Researcher: The target is a low molecular weight protein-tyrosine-phosphatase from Vibrio: MRKSVLVICTGNICRSPYAESKLKQLLPGSIIESAGLATKVSRLQGKPANSVAIKTAEENDVDISQHKANQLTDELVDKYNIILVMEQDQMDEIIDRFPAAKHKTFLFGQWINVNCIDDPYRQGKHVFRYVFSTINKAAEEWAKKLALF

The starting antibody Fv is: VH: DVQLQESGPSLVKPSQTLSLTCSVTGDSKNGKKWSWIRKFPGNRLEYMGYVNYSGFAEYNPSLKSRISITRDTSKNQYYLDLNSVTTEDTATYYCANGRGDYWGQGTLVTVSA VL: DIVLTQSPATLSVTPGNSVSLSCRASQSVDNILHWYQQKSHESPRLLIKYATKLTSGIPSRFSGSGSGTDFTLSINSVETEDFGMYFCQQRTIVSATFGGGTKLEIK

Folding the sequences together gives this model.
Amino acid sequence: MRKSVLVICTGNICRSPYAESKLKQLLPGSIIESAGLATKVSRLQGKPANSVAIKTAEENDVDISQHKANQLTDELVDKYNIILVMEQDQMDEIIDRFPAAKHKTFLFGQWINVNCIDDPYRQGKHVFRYVFSTINKAAEEWAKKLALF
Amino acid sequence: DVQLQESGPSLVKPSQTLSLTCSVTGDSKNGKKWSWIRKFPGNRLEYMGYVNYSGFAEYNPSLKSRISITRDTSKNQYYLDLNSVTTEDTATYYCANGRGDYWGQGTLVTVSA
Amino acid sequence: DIVLTQSPATLSVTPGNSVSLSCRASQSVDNILHWYQQKSHESPRLLIKYATKLTSGIPSRFSGSGSGTDFTLSINSVETEDFGMYFCQQRTIVSATFGGGTKLEIK
């Protein structure tokens, strides 16, 4: 069965676009998308990824320049077999808003013992590099786990 | 259950720094955000800002020049410093988690000469 | 900034009657709107999450509705313990704001 993965962060402009693209590199036969918990209310719907995120992704040979931020909806939650979130508070929010998704929602960093992949937004380029390095390690472990499903 | 309690002075003079501590006990996980909120006389609530697990903080723009929110993970404590206070900073100060599920009891701080 | 306007500022009600409290946002907050209750001498208590989701432990006489800019908190058959302040709150990536509150008092 082909795996389908939805990667979630708050705005869908920094963490989840990078994680989506990284997982696509590691799992080329899988359906992988990303969305944000608060994209619409933050006036980010349809906007490209953050400019520092794009540059930092390029440093890792990942292209997110075509990304358009998208709001998480009930339809998206239902469409994907696995939902990956960056933080415990986001996990709790998914359970509150979409309780049927509890059984398929996991922390992105769980296989590397990272409970929170922090939002690098507004924190400077060095934070972006650290966060994306963490996402690289977590994505590699997820690719291994998803190959076993 | 998570429990929060504010502590600090109840009276601060104008131009001084208001410093409060939020002590968190009970079952909590890494990766949570912790916020400060205040209630003015007249029952208006103001969100002041938060600090996350890694120590990054964001603040209400109206306070950004005067506010600092920090943490000590070894003590499970979160701190508010508000510089250069005036009588308009008289309020009941609360700490809460980022989702708003848990609130401290609040501490009244009066700014008076 | 997103401004939340609550009305009425004060609502007097006889216990047993039902009421509705209004919160209007200056721009759409989708469904990311929360309701709090604050009784005298108590901390705020989260009642409703995401416009309609009742918090665990909150009596079923409380309900929320609305999306976008217009939101309502309803209390079916008000009890004496329900008197106090009610606040709406929105949260985005860059801001969190509260409404001015509605005082629910005995008629």

How does it sit?

Modeller: Structures and effects on binding are all computed here, not measured. Numbering is sequential along each chain, and residues not marked heavy or light are the target's. The heavy chain forms salt bridges to Asp89, Asp96 and Arg122 and a hydrogen bond to Asp118. The light chain covers Val41 through Arg43 and the helix bearing Glu93 and Asp96.

Researcher: Heavy Asn52 grazes Asp118, and light Thr92 rests on Val41. What about heavy N52Y with light T92I?

Modeller: Computed binding goes down sharply, and no reliable pose emerges. Added bulk or lost polarity could be responsible, at either site.

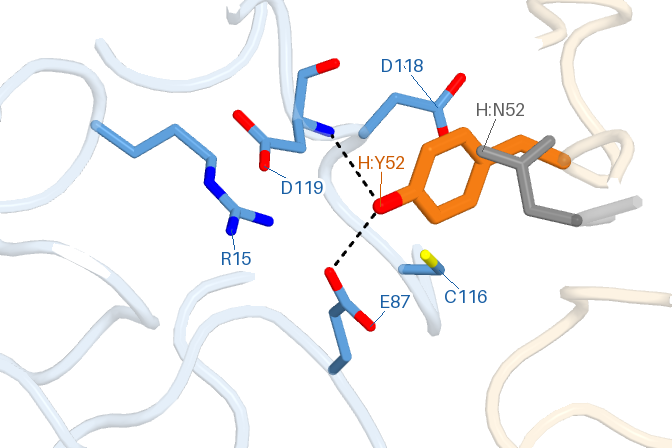
Heavy N52Y near Asp118 and Asp119, with the old side chain gray, the new orange and target residues blue. In every panel, a dashed line is a polar contact in that particular model; the text follows the consensus of the predictions, so the two can differ.

Researcher: And heavy F56S with light Y50F? Heavy Phe56 meets Gln123; light Tyr50 hydrogen-bonds to Glu93 and lies against Asp96 and Arg97.

Modeller: This is expected to be a much weaker binder, with no dependable placement. Losing the heavy-chain ring or the light-chain hydroxyl might each explain it.

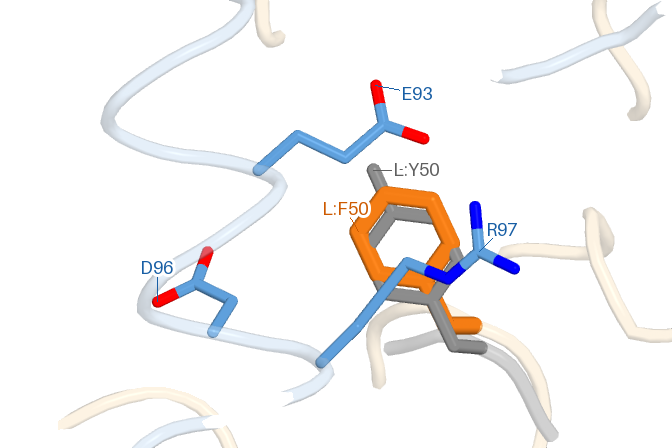
Light Y50F beside Glu93, Asp96 and Arg97.

Researcher: Take heavy N52S with light D30Y. The asparagine skims Asp118, the aspartate Lys40, Val41 and Gln71.

Modeller: Computed binding goes up, making this the working design. Heavy Ser52 hydrogen-bonds to Asp118, light Tyr30 lies on Lys40 and Val41, and heavy Phe56 moves from Gln123 to Asp118 and Val127. A short hydroxyl plausibly suits the carboxylate, and a broad ring the nonpolar surface, though their contributions can't be separated.

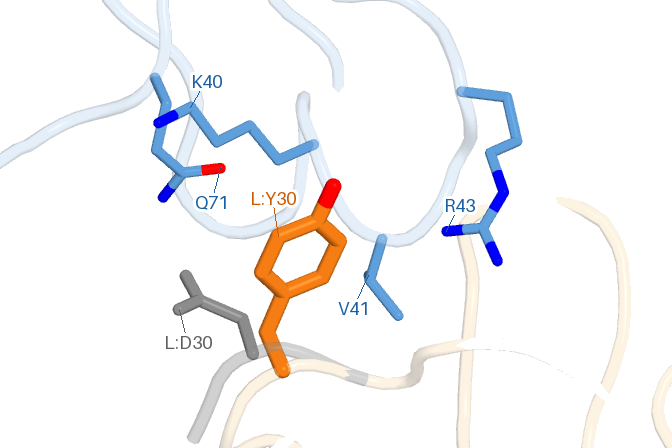
Light D30Y beside Lys40, Val41 and Gln71.

Researcher: Heavy Asn30 leans on Asn115, and heavy Gly31 brushes Cys116. What does heavy N30K/G31S do?

Modeller: It is predicted to be very harmful. Heavy Ser31 reaches Asn115, but heavy Lys30 finds no lasting partner, so the asparagine's contact may be missed.

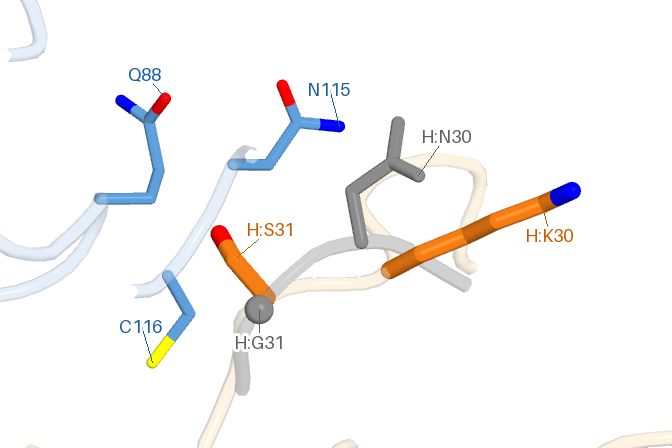
Heavy N30K/G31S near Asn115 and Cys116.

Researcher: And heavy N30K/G31H, replacing the same residues?

Modeller: That is also expected to hurt badly, and the pose is uncertain. The shared lysine is a suspect, but never appears alone.

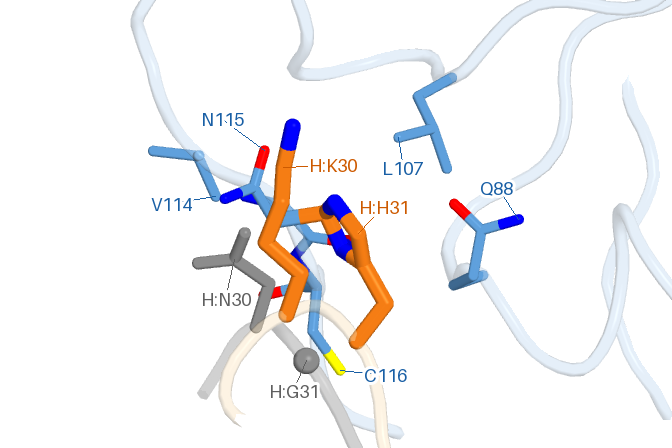
Heavy N30K/G31H near Val114, Asn115 and Cys116.

Researcher: What of heavy F56K with light T92I? The phenylalanine covers Asp118 and Val127, the threonine Val41 and Ser42.

Modeller: Computed binding goes down steeply, without a trustworthy pose. Lysine may replace the ring's flat surface poorly, though light T92I could equally be responsible.

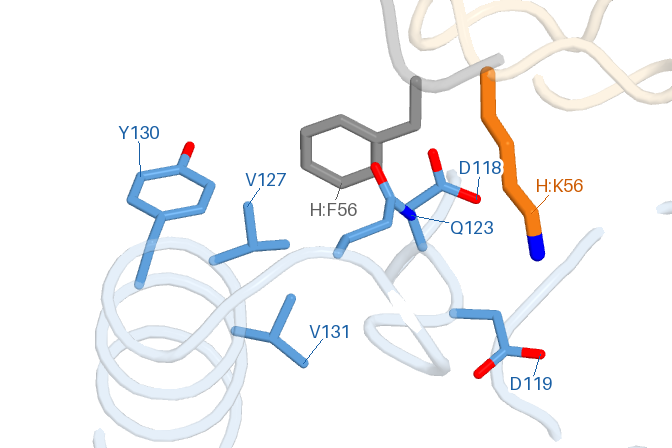
Heavy F56K near Asp118, Val127 and Tyr130.

Researcher: Heavy Arg99 salt-bridges Asp96 and contacts Asp89 and Asp92; light Asn31 just reaches Arg97. How does heavy R99G with light N31Y fare?

Modeller: It is expected to be a far weaker binder, with no convincing arrangement. Removing a positive charge from that acidic patch is a likely cause.

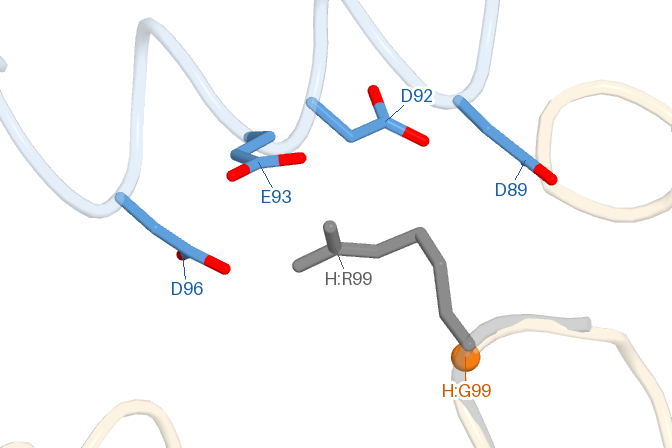
Heavy R99G laid onto the earlier pose, near Asp89, Asp92 and Asp96.

Researcher: Consider heavy K32R/E58D. The lysine now only grazes Asp89, while the glutamate pairs with Arg122.

Modeller: The pair is predicted to be helpful and joins the working design. Heavy Asp58 keeps the salt bridge, heavy Arg32 skims Asp89 and Asp92, and heavy Lys29 settles against Gln88. Both charges are preserved, and these modest contact changes don't clearly explain the gain.

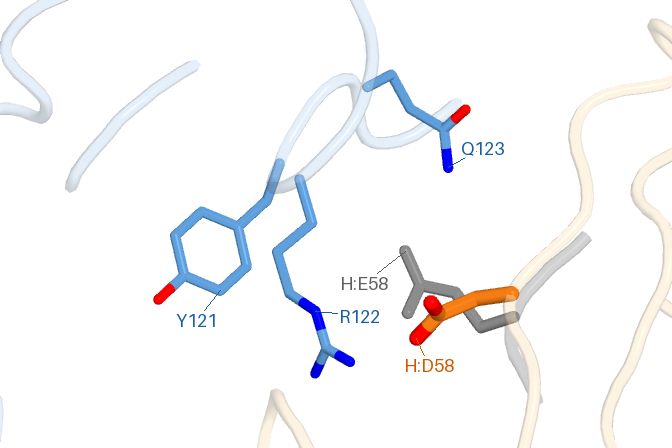
Heavy E58D beside Tyr121, Arg122 and Gln123.

Researcher: Light Lys49 salt-bridges Asp96, and light Thr92 sits on Val41 and Ser42. What about light K49Y/T92Y?

Modeller: Expect it to hurt considerably. The pose shifts: light Tyr49 meets Glu93 and offers Asp96 a hydrogen bond instead, while light Tyr92 merely brushes Arg122. Heavy Phe56 leaves Asp118 and Tyr130. A new salt bridge from heavy Arg32 to Asp92 apparently cannot compensate.

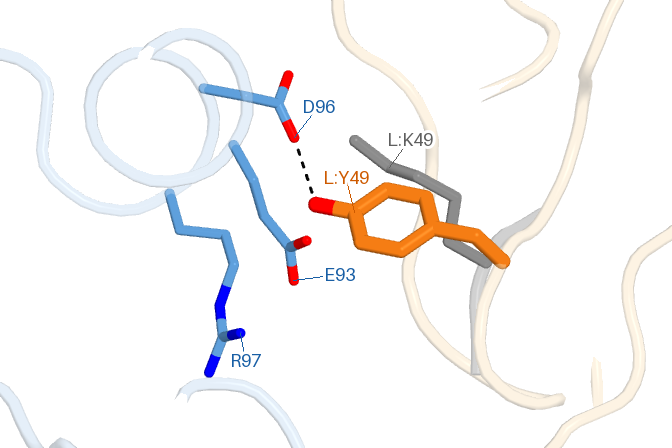
Light K49Y near Glu93 and Asp96, with the old binder laid onto the variant's pose.

Researcher: And heavy Y53K with light I32P? The tyrosine has no steady partner; the isoleucine touches Val41.

Modeller: Computed binding goes down a long way. Neither new residue holds the target, light Tyr30 loses Val41, and hydrogen bonds to Arg43 and Glu93 disappear. Proline may distort the light-chain loop.

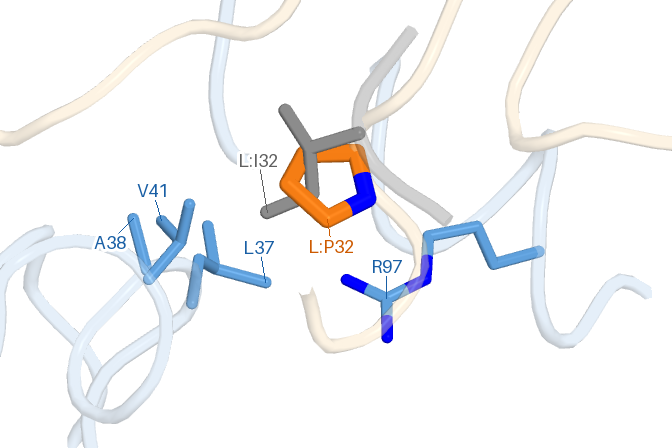
Light I32P near Ala38 and Val41.

Researcher: Heavy Gly31 and light Arg91 only brush Cys116 and Val41, respectively. What happens with heavy G31E and light R91Y?

Modeller: They are predicted to be strongly harmful, leaving the pose unresolved. Glutamate may be unwelcome near Asp89, though either substitution could be responsible.

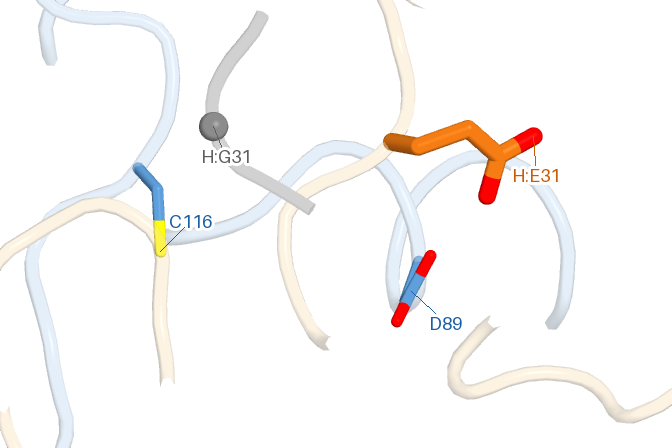
Heavy G31E laid onto the earlier pose, near Asp89 and Cys116.

Researcher: How about heavy G31Q, at that same glycine, with light V29T, where valine rests on Val41?

Modeller: This is expected to be a stronger binder and becomes the working design. Heavy Gln31 hydrogen-bonds to the backbone of Asn113 and Asn115. Light Thr29 loosens on Val41, while light Ile93 gains Ile13. Glutamine's long, neutral amide is the likelier contributor, since it can donate hydrogen bonds where glutamate cannot.

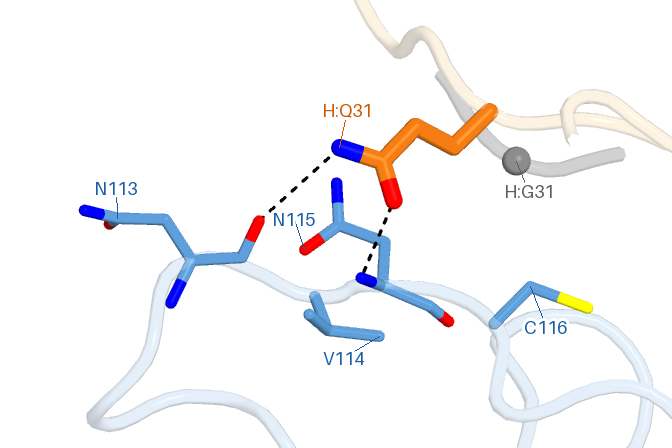
Heavy G31Q beside Asn113, Val114 and Asn115.

Researcher: Heavy Ser54 hydrogen-bonds to Asp118, and light Ile32 covers Ala38 and Val41. What of heavy S54N with light I32G?

Modeller: Computed binding goes down heavily. Heavy Asn54 keeps the bond, but light Gly32 loses contact and heavy Gln31 lets go of Asn115. The missing hydrophobic side chain probably matters.

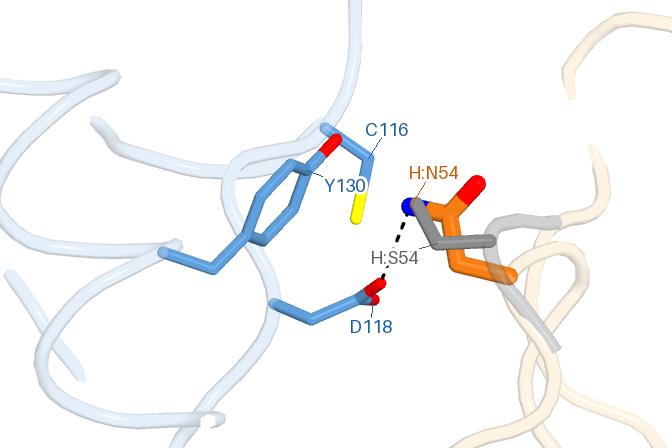
Heavy S54N near Cys116, Asp118 and Tyr130.

Researcher: And heavy R99I with light Y30I? The arginine pairs with Asp96; the tyrosine covers Lys40 and Val41.

Modeller: It is expected to hurt greatly. Light Ile30 keeps those contacts and adds Gln71, but heavy Ile99 holds nothing steadily, again suggesting the acidic patch needs a positive partner.

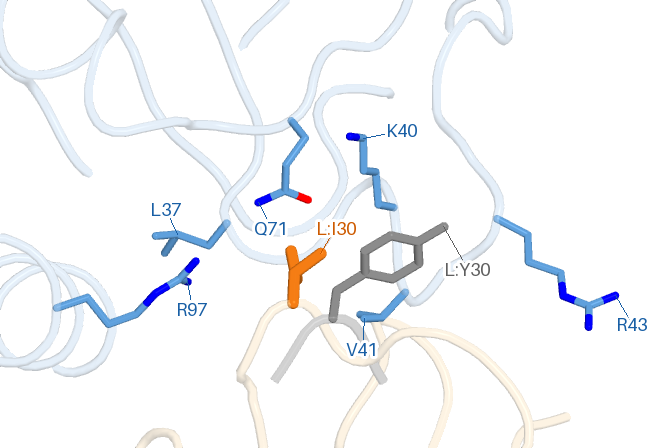
Light Y30I near Lys40, Val41 and Gln71.

Researcher: Heavy Tyr53 lacks a steady partner, and light Arg91 skims Val41. What does heavy Y53H with light R91Y give?

Modeller: It is predicted to be harmless but no better, so the working design stays. Heavy His53 remains unengaged. Light Tyr91 hydrogen-bonds to Glu93, perhaps offset by light Ile93 losing Ile13. This tolerance points toward heavy G31E as the earlier problem.

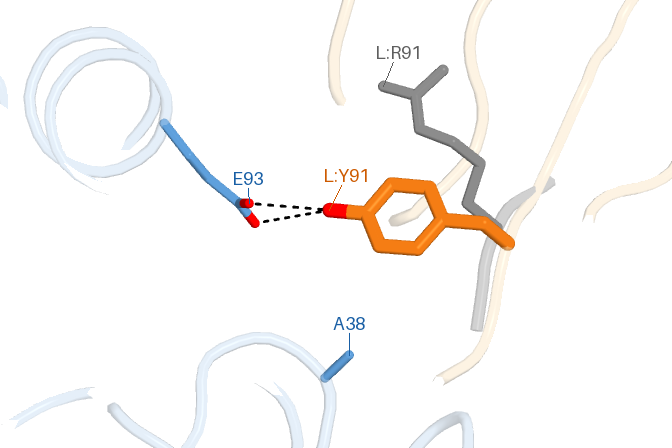
Light R91Y near Ala38 and Glu93.

Researcher: What about light Y30M/I32V? Both old residues cover Val41, the tyrosine also Lys40 and the isoleucine Ala38.

Modeller: Expect a much weaker binder. Light Met30 keeps only Lys40, and light Val32 scarcely reaches Val41. Uncovering that hydrophobic spot is the probable cost.

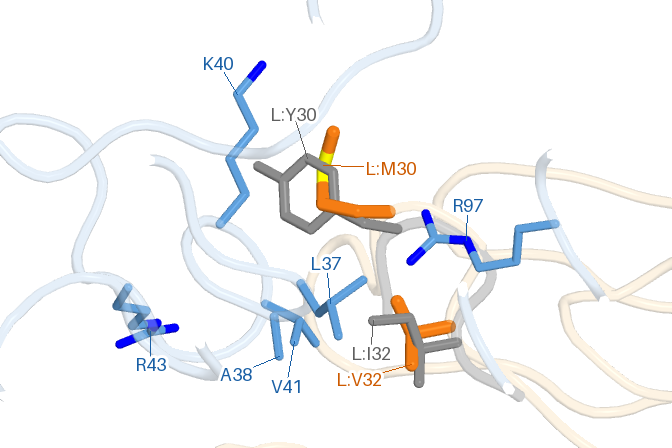
Light Y30M/I32V near Ala38, Lys40 and Val41.

Researcher: Which design comes out best?

Modeller: The one carrying heavy G31Q/K32R/N52S/E58D and light V29T/D30Y. It has a confident modelled interface and is expected to be a far stronger binder than the start: VH: DVQLQESGPSLVKPSQTLSLTCSVTGDSKNQRKWSWIRKFPGNRLEYMGYVSYSGFADYNPSLKSRISITRDTSKNQYYLDLNSVTTEDTATYYCANGRGDYWGQGTLVTVSA VL: DIVLTQSPATLSVTPGNSVSLSCRASQSTYNILHWYQQKSHESPRLLIKYATKLTSGIPSRFSGSGSGTDFTLSINSVETEDFGMYFCQQRTIVSATFGGGTKLEIK

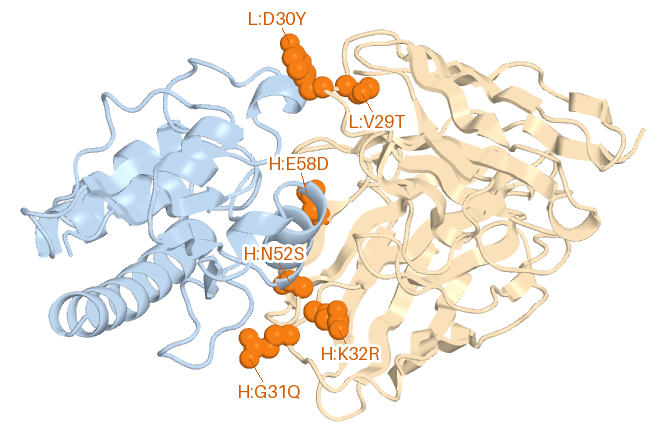
The final complex, target pale blue and binder pale orange, with side chains differing from the start as orange spheres.

Researcher: What does this target want from a binder?

Modeller: The predictions favor ample nonpolar cover around Val41 from light Tyr30 and Ile32, with light Thr92 alongside and light Ile93 reaching Ile13 and Tyr121. The acidic helix suits positive charges at heavy Arg99 and light Lys49, plus light Tyr50's hydroxyl for Glu93. Asp118 suits small hydrogen-bond donors, heavy Ser52 and Ser54, beside the ring of heavy Phe56. Heavy Asp58 answers Arg122, and heavy Gln31 supplies a neutral amide to the backbone around Asn115.

Substitutions come in pairs, so individual blame remains an inference. Still, the predictions argue against shrinking light Ile32, enlarging light Thr92, removing heavy Phe56's ring, putting lysine at heavy 30 or glutamate at heavy 31, and stripping the positive charges that face Asp96.